Engineer: The target is the clathrin/coatomer adaptor adaptin-like N-terminal domain-containing protein.

Target sequence: MTDSKYFTTNKKGEIFELKAELNNEKKEKRKEAVKKVIAAMTVGKDVSSLFPDVVNCMQTDNLELKKLVYLYLMNYAKSQPDMAIMAVNSFVKARPFLF

Starting minibinder: SSPAEAEREYRELQRRLRAYRRLAANAPLDEEGEREVLEAFLDLGEAILEWLSNNPGRRPQARRLIVQLIEAFVGYMERLMAQ

Computed backbone of the complex, before any changes:
Amino acid sequence: MTDSKYFTTNKKGEIFELKAELNNEKKEKRKEAVKKVIAAMTVGKDVSSLFPDVVNCMQTDNLELKKLVYLYLMNYAKSQPDMAIMAVNSFVKARPFLF
Amino acid sequence: SSPAEAEREYRELQRRLRAYRRLAANAPLDEEGEREVLEAFLDLGEAILEWLSNNPGRRPQARRLIVQLIEAFVGYMERLMAQ
């Protein structure tokens, strides 16, 4: 049994900090933030509120960051189907910056 | 949309999803294939979301289409990254 599945009350500060990092003006900070979000998701933490910020990171020319966001979408669909609509909506809204 | 229109639109989306799954399974594992797969993903995703906005009581059906869309896209991306 993993504590992360039941860890809902003591992580709001973590989510707030990750959201700020995902919107950092420096690309390297945004890249590290995406990796942190993916890591949190793989251990079962609920990071669904950060999804729009993660997808917005696809507006970069950094191919490594784009692939991390694709991996985020994959893990999101597998673990939280109820949030899949939000995931696709964020991708669709990011379309002008994906090409 | 009327119930009859909503049902016709849903079946059209199902047909497009089947075509997308074939595209994702067969597209070349290169930059051109990735672009084609991503463009089709966004086109169909947008169509499903628009259908849902016009038919909010059909959210479970839209979710099922969206999950299958994501699975096909992810399947392609996993193959692309594995090469």
């Amino acid at each position: 049994m993993t504590d992360s599945k039941y860890f809902t009350t003591n992580k709001k500060g973590e989510i707030f900090e990750l959201k700020a990092e995902l919107n950092n003006e420096k690309k390297e900070k945004r890249k590290e933030a995406v990796k942190k979000v993916i890591a949190a998701m793989t251990v079962g933490k609920d990071v669904s509120s950060l999804f729009p910020d993660v997808v917005n990171c696809m507006q970069t020319d950094n191919l490594e960051l784009k692939k991390l966001v694709y991996l985020y979408l994959m893990n999101y669909a597998k673990s939280q189907p109820d949030m899949a609509i939000m995931a696709v909506n964020s991708f669709v809204k990011a379309r002008p910056f994906l090409f | 949309s009327s119930p009859a229109e909503a049902e016709r639109e849903y079946r059209e989306l199902q047909r497009r999803l089947r075509a997308y799954r074939r595209l994702a399974a067969n597209a070349p594992l290169d930059e051109e294939g990735e672009r084609e797969v991503l463009e089709a993903f966004l086109d169909l995703g947008e169509a499903i979301l628009e259908w849902l906005s016009n038919n909010p009581g059909r959210r479970p059906q839209a979710r099922r289409l969206i999950v299958q869309l994501i699975e096909a896209f992810v399947g392609y991306m996993e193959r692309l990254m594995a090469q």

Analyst: All structures and outcomes here are computational predictions about the interface, not measurements.

Engineer: What happens with Ser2 to Pro and Arg63 to Gln in the binder? Ser2 has no stable target contact, while Arg63 lies against the target's Pro81 and Ile85 and forms a salt bridge with its Asp82.

Analyst: The pair is predicted to be neutral, so the starting design stays. Pro2 makes no lasting contact either. Gln63 hydrogen-bonds to target Asp82, which may make up for the salt bridge.

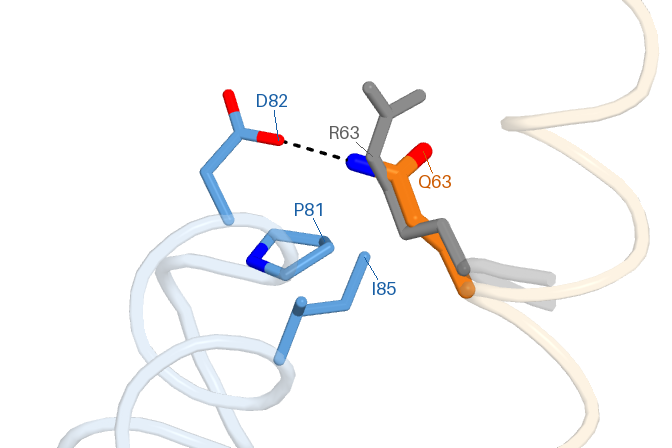
Binder Arg63 to Gln beside target Pro81, Asp82 and Ile85, with the old side chain gray, the new one orange and target residues blue. Each close-up shows one of several predicted models, with close polar atoms joined by dashes; the text goes by what most predictions agree on, which may be fewer bonds.

Engineer: How about Glu34 to Ser, Leu42 to Ser and Phe73 to Trp? On the target, Glu34 grazes Tyr70, Leu42 nestles among Phe91, Val92, Arg95, Leu98 and Phe99, and Phe73 meets Tyr70 and Leu73.

Analyst: That gives a large predicted loss. Ser34 loses contact, Ser42 keeps only target Phe91 and Arg95, and Trp73 trades target Tyr70 for Met58. Small, polar serine probably leaves a hydrophobic patch poorly covered, though the other replacements may contribute.

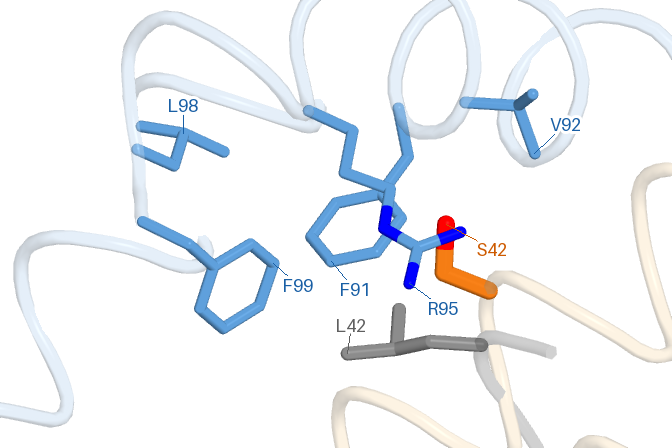
Binder Leu42 to Ser with target Phe91, Val92, Arg95, Leu98 and Phe99.

Engineer: Take Leu42 to Tyr, Arg59 to Trp and Ile70 to Leu. Leu42 covers that patch, Arg59 rests on target Ile85, and Ile70 contacts target Ala77, Ala84 and Val88.

Analyst: This design ranks worse. Tyr42 keeps leucine's partners, but Trp59 only brushes target Asp82 and Ile85, and Leu70 loses target Ala84. Looser packing along the binder's third helix could be responsible.

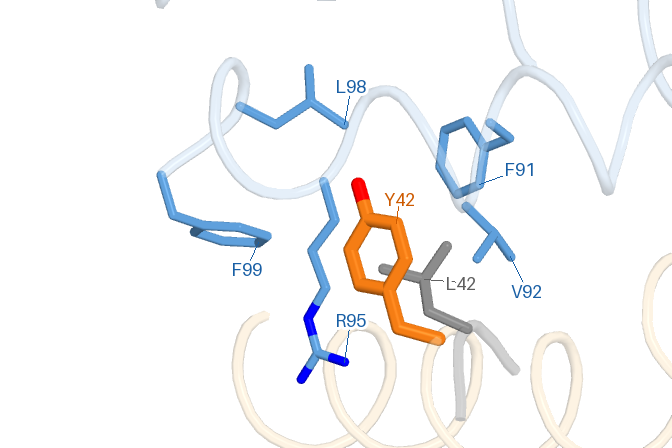
Binder Leu42 to Tyr with target Phe91, Val92, Arg95, Leu98 and Phe99.

Engineer: And Ile66 to Val with Glu78 to Trp? Ile66 sits on target Ala84, Ile85 and Val88, and Glu78 hardly reaches target Met74.

Analyst: The ranking is essentially unchanged. Val66 holds the same partners, so the shorter branched side chain seems sufficient. Trp78 finds target Lys67 and Leu71, without a net benefit.

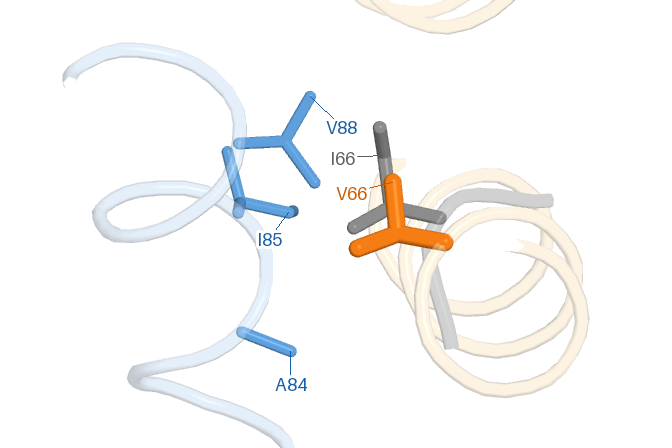
Binder Ile66 to Val with target Ala84, Ile85 and Val88.

Engineer: What of Ala4 to Asp and Gly45 to Ala? Ala4 has no consistent partner, and Gly45 skims target Val88 and Val92.

Analyst: They are predicted to be neutral. Asp4 stays uninvolved and Ala45 skims the same valines, so a methyl group apparently fits without adding much.

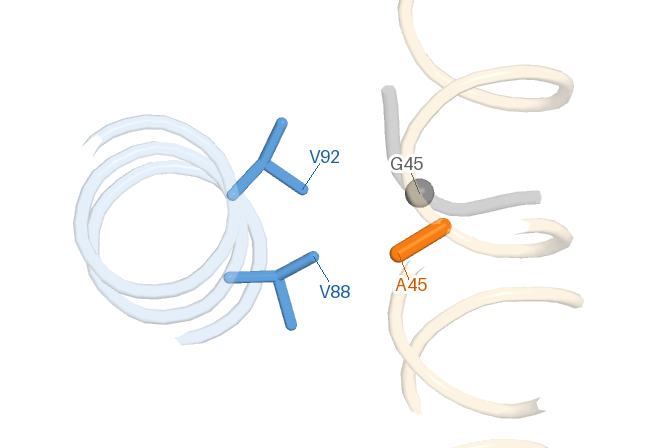
Binder Gly45 to Ala with target Val88 and Val92.

Engineer: Consider Leu38 to Glu, Ile70 to Val and Glu78 to Phe. Leu38 leans on target Phe99, Ile70 on target Ala77, Ala84 and Val88, and Glu78 faintly on target Met74.

Analyst: There is no clear predicted gain or loss. Glu38 forms a salt bridge with target Lys66 and a hydrogen bond to target Tyr70, and Phe78 lies against target Leu71 and Met74. Val70 retains only target Ala77, so added and lost contacts may cancel.

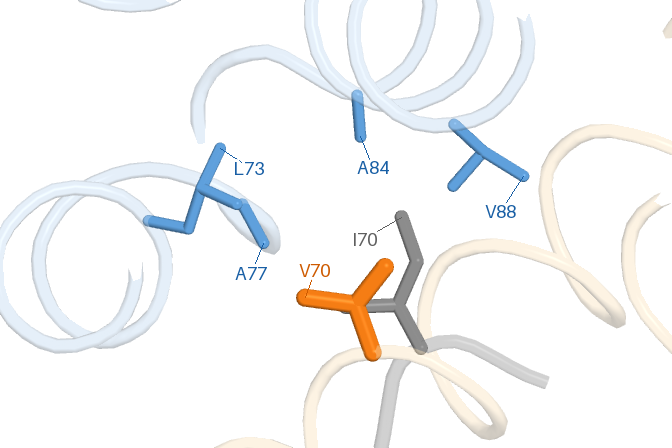
Binder Ile70 to Val with target Leu73, Ala77, Ala84 and Val88.

Engineer: Suppose we pair Leu38 to Tyr with Ile66 to Val, at the positions touching target Phe99 and target Ala84, Ile85 and Val88, respectively.

Analyst: It ranks about level with the start. Tyr38 moves to target Phe91, and Val66 loses target Val88. Binder Glu34 gains a salt bridge with target Lys66 while other contacts with target Phe99 fade, which looks like an even trade.

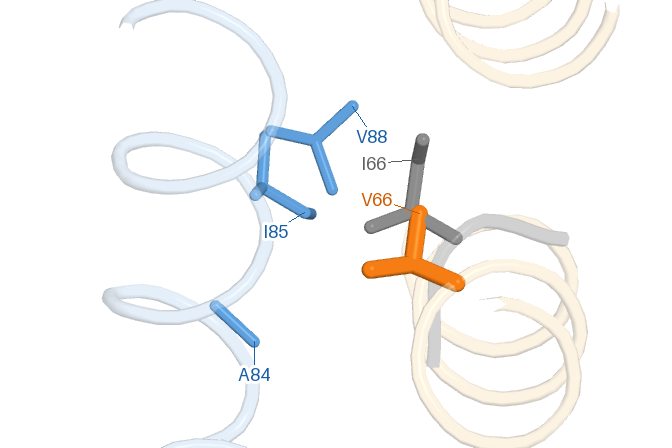
Binder Ile66 to Val with target Ala84, Ile85 and Val88.

Engineer: What about Gly45 to Arg and Arg63 to Tyr? Gly45 is just within reach of target Val88 and Val92, and Arg63 engages target Pro81, Asp82 and Ile85.

Analyst: The pair is predicted to be strongly deleterious. No reliable bound arrangement emerges, so there are no new contacts to read. A long, charged arginine may not fit beside the valines where glycine and alanine do, but tyrosine also gives up the salt bridge.

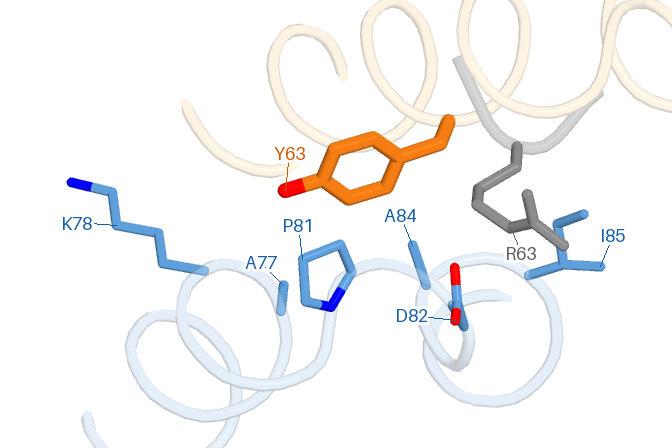
Binder Arg63 to Tyr with target Ala77, Lys78, Pro81, Asp82, Ala84 and Ile85.

Engineer: How do Phe41 to Ile, Phe73 to Met and Met77 to Arg fare? On the target, Phe41 touches Phe91, Phe73 touches Tyr70 and Leu73, and Met77 touches Tyr70.

Analyst: They rank far worse, and the binder's placement is uncertain. Removing aromatic rings while adding a charge could disrupt this hydrophobic face, but no single replacement can be blamed.

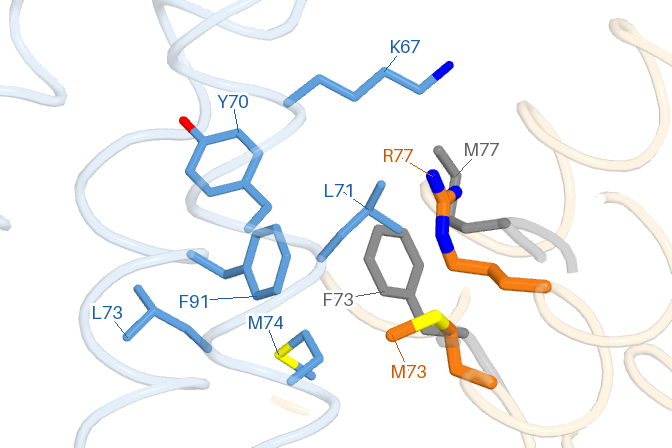
Binder Phe73 to Met and Met77 to Arg with target Lys67, Tyr70, Leu71, Leu73, Met74 and Phe91.

Engineer: And Arg59 to Glu with Ile66 to Tyr? Both old residues contact target Ile85, and Ile66 also meets target Ala84 and Val88.

Analyst: The predicted effect is neutral. Glu59 only grazes target Ile85, Tyr66 keeps target Ile85 and Val88, and binder Arg63 loses its salt bridge. That bridge seems dispensable, and position 66 appears to accept a ring.

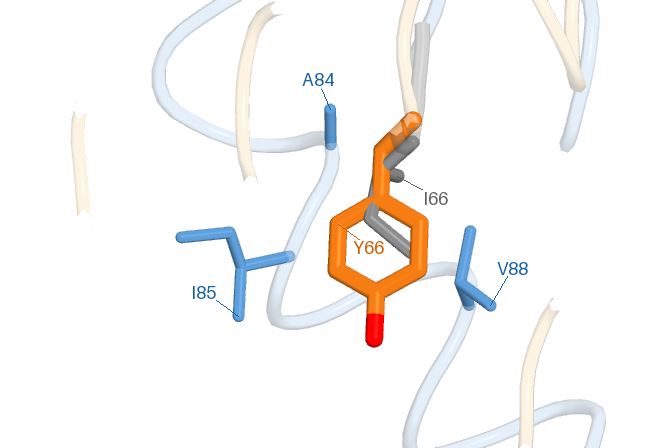
Binder Ile66 to Tyr with target Ala84, Ile85 and Val88.

Engineer: Take Phe41 to Ile, Val67 to Trp and Ile70 to Lys. Their target partners are Phe91 for Phe41, Pro81 for Val67, and Ala77, Ala84 and Val88 for Ile70.

Analyst: The predicted loss is large, with no trustworthy model of the complex. Lysine would put a charge on a nonpolar surface, and tryptophan may crowd the target's proline. Phe41 to Ile appears in an earlier large loss too, so it is also suspect.

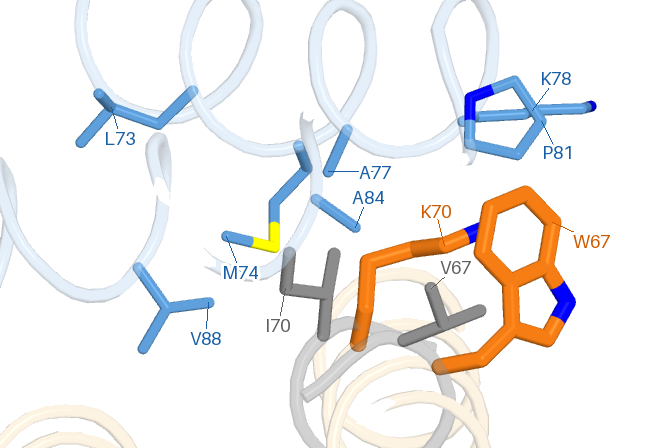
Binder Ile70 to Lys and Val67 to Trp with target Leu73, Met74, Ala77, Lys78, Pro81, Ala84 and Val88.

Engineer: What comes of Glu39 to Arg, Arg63 to Gln and Glu78 to Met? Glu39 rests on target Phe99, Arg63 on target Pro81, Asp82 and Ile85, and Glu78 lightly on target Met74.

Analyst: The design ranks much the same. Arg39 still touches target Phe99, suggesting that charge matters little for that contact. Gln63 keeps arginine's partners, hydrogen-bonding to Asp82, and Met78 reaches target Lys67 and Leu71.

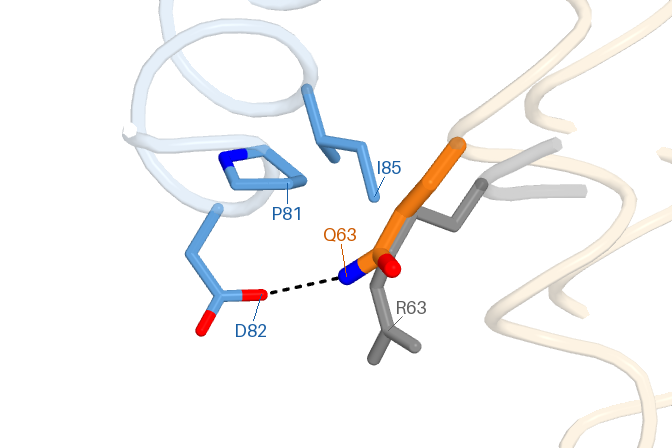
Binder Arg63 to Gln with target Pro81, Asp82 and Ile85.

Engineer: How about Arg35 to Ile and Glu46 to Trp? Arg35 lies against target Phe99, and Glu46 against target Val92.

Analyst: Neither gain nor loss is predicted, and the start remains the best design so far. Each replacement keeps the same partner, so extra hydrophobicity seems to add little here.

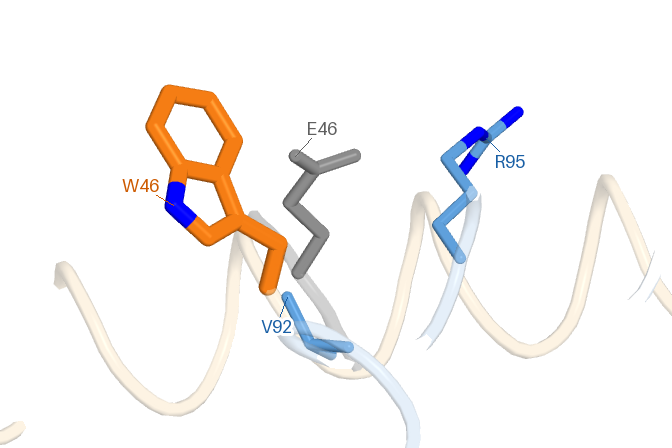
Binder Glu46 to Trp with target Val92 and Arg95.

Engineer: Consider Phe41 to Val, Arg63 to Gln and Glu78 to Phe. Phe41 meets target Phe91, Arg63 meets target Pro81, Asp82 and Ile85, and Glu78 brushes target Met74.

Analyst: This ranks better and becomes the best design so far, carrying all three forward. Val41 hardly touches target Phe91, Gln63 keeps its site with a hydrogen bond to target Asp82, and Phe78 lies on target Met41 and Leu71. Binder Val74 and Met77 also gain target Leu71, while binder Phe73 and Met77 leave target Tyr70.

The smaller valine may let the third helix settle differently. Gln63 and Phe78 each appear in neutral designs, however, and isoleucine at 41 appears only in large losses, so the credit belongs to the combination.

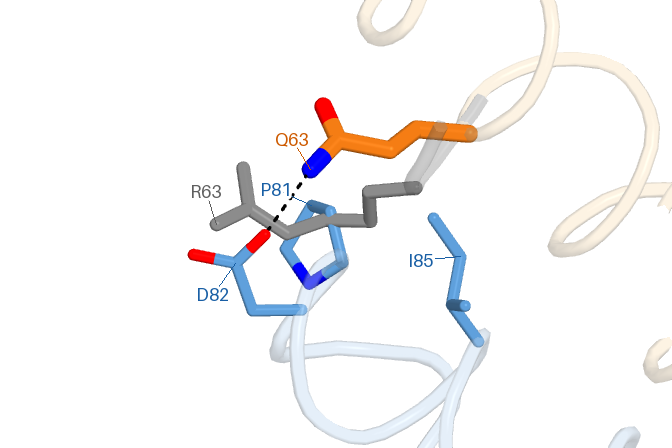
Binder Arg63 to Gln with target Pro81, Asp82 and Ile85.

Engineer: On that design, what do Leu42 to Trp and Met81 to Leu do? Leu42 sits among target Phe91, Val92, Arg95, Leu98 and Phe99, and Met81 now touches target Ile38 and Leu68.

Analyst: They bring a predicted gain, and both join the best design so far. Trp42 keeps leucine's partners and adds a hydrogen bond to the backbone of target Phe91. Leu81 shifts to target Thr42, and binder Val41 closes up on target Phe91. Tryptophan plausibly combines broad coverage with a well-placed donor that the tyrosine variant doesn't show, though its effect can't be separated from Leu81's.

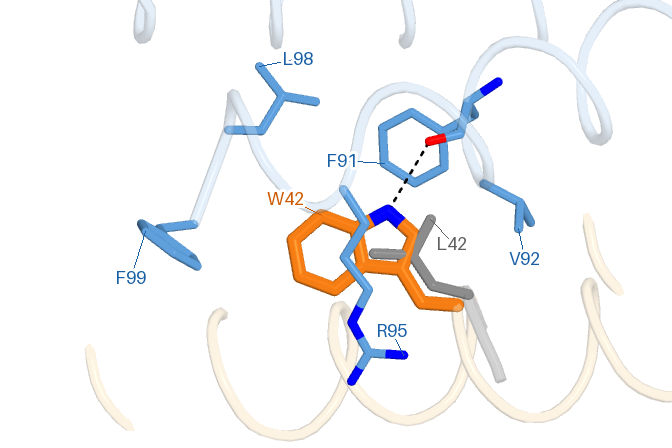
Binder Leu42 to Trp with target Phe91, Val92, Arg95, Leu98 and Phe99.

Engineer: And Glu39 to Asp with Val74 to Ser? Glu39 now forms a salt bridge with target Arg95, and Val74 contacts target Leu71, Met74 and Asn75.

Analyst: These are predicted to be highly deleterious, so neither is kept. Asp39 preserves the salt bridge. Ser74 hydrogen-bonds to target Asn75 but loses target Leu71 and Met74, and binder Phe78 slips off target Met41. The lost hydrophobic packing is the likelier cause.

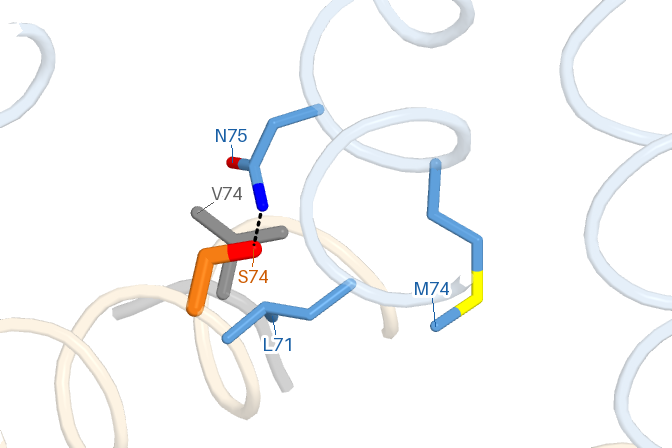
Binder Val74 to Ser with target Leu71, Met74 and Asn75.

Engineer: Which design is best overall?

Analyst: The one with Phe41 to Val, Leu42 to Trp, Arg63 to Gln, Glu78 to Phe and Met81 to Leu. It ranks far better than the start, and its interface is predicted with confidence.

Final sequence: SSPAEAEREYRELQRRLRAYRRLAANAPLDEEGEREVLEAVWDLGEAILEWLSNNPGRRPQAQRLIVQLIEAFVGYMFRLLAQ

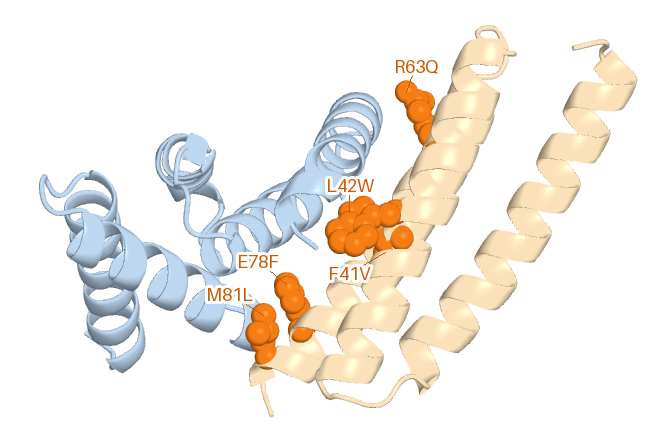
The whole final complex, with the target pale blue, the binder pale orange and side chains that differ from the start as orange spheres.

Engineer: What does this target want from a binder?

Analyst: The predictions favor a hydrophobic face across the binder's second and third helices. Binder position 42 suits a large nonpolar side chain, with tryptophan covering the patch from target Phe91 to Phe99, next to valine at 41. Binder Leu49, Ile66 and Ile70 cover the surface around target Val88, and position 66 tolerates some variety. Nonpolar binder residues at 73, 74, 77, 78 and 81 extend the face over target Met74, Leu71, Met41 and Thr42.

Polar contacts flank this face: binder Glu39 and Asp43 pair with target Arg95, and binder Arg59 and Gln63 with target Asp82. The predictions favor keeping binder position 45 small and avoiding serine at 42 or 74, positive charges at 45, 70 or 77, isoleucine at 41 and tryptophan at 67. Each of these warnings comes from designs with several replacements, so its individual weight is uncertain.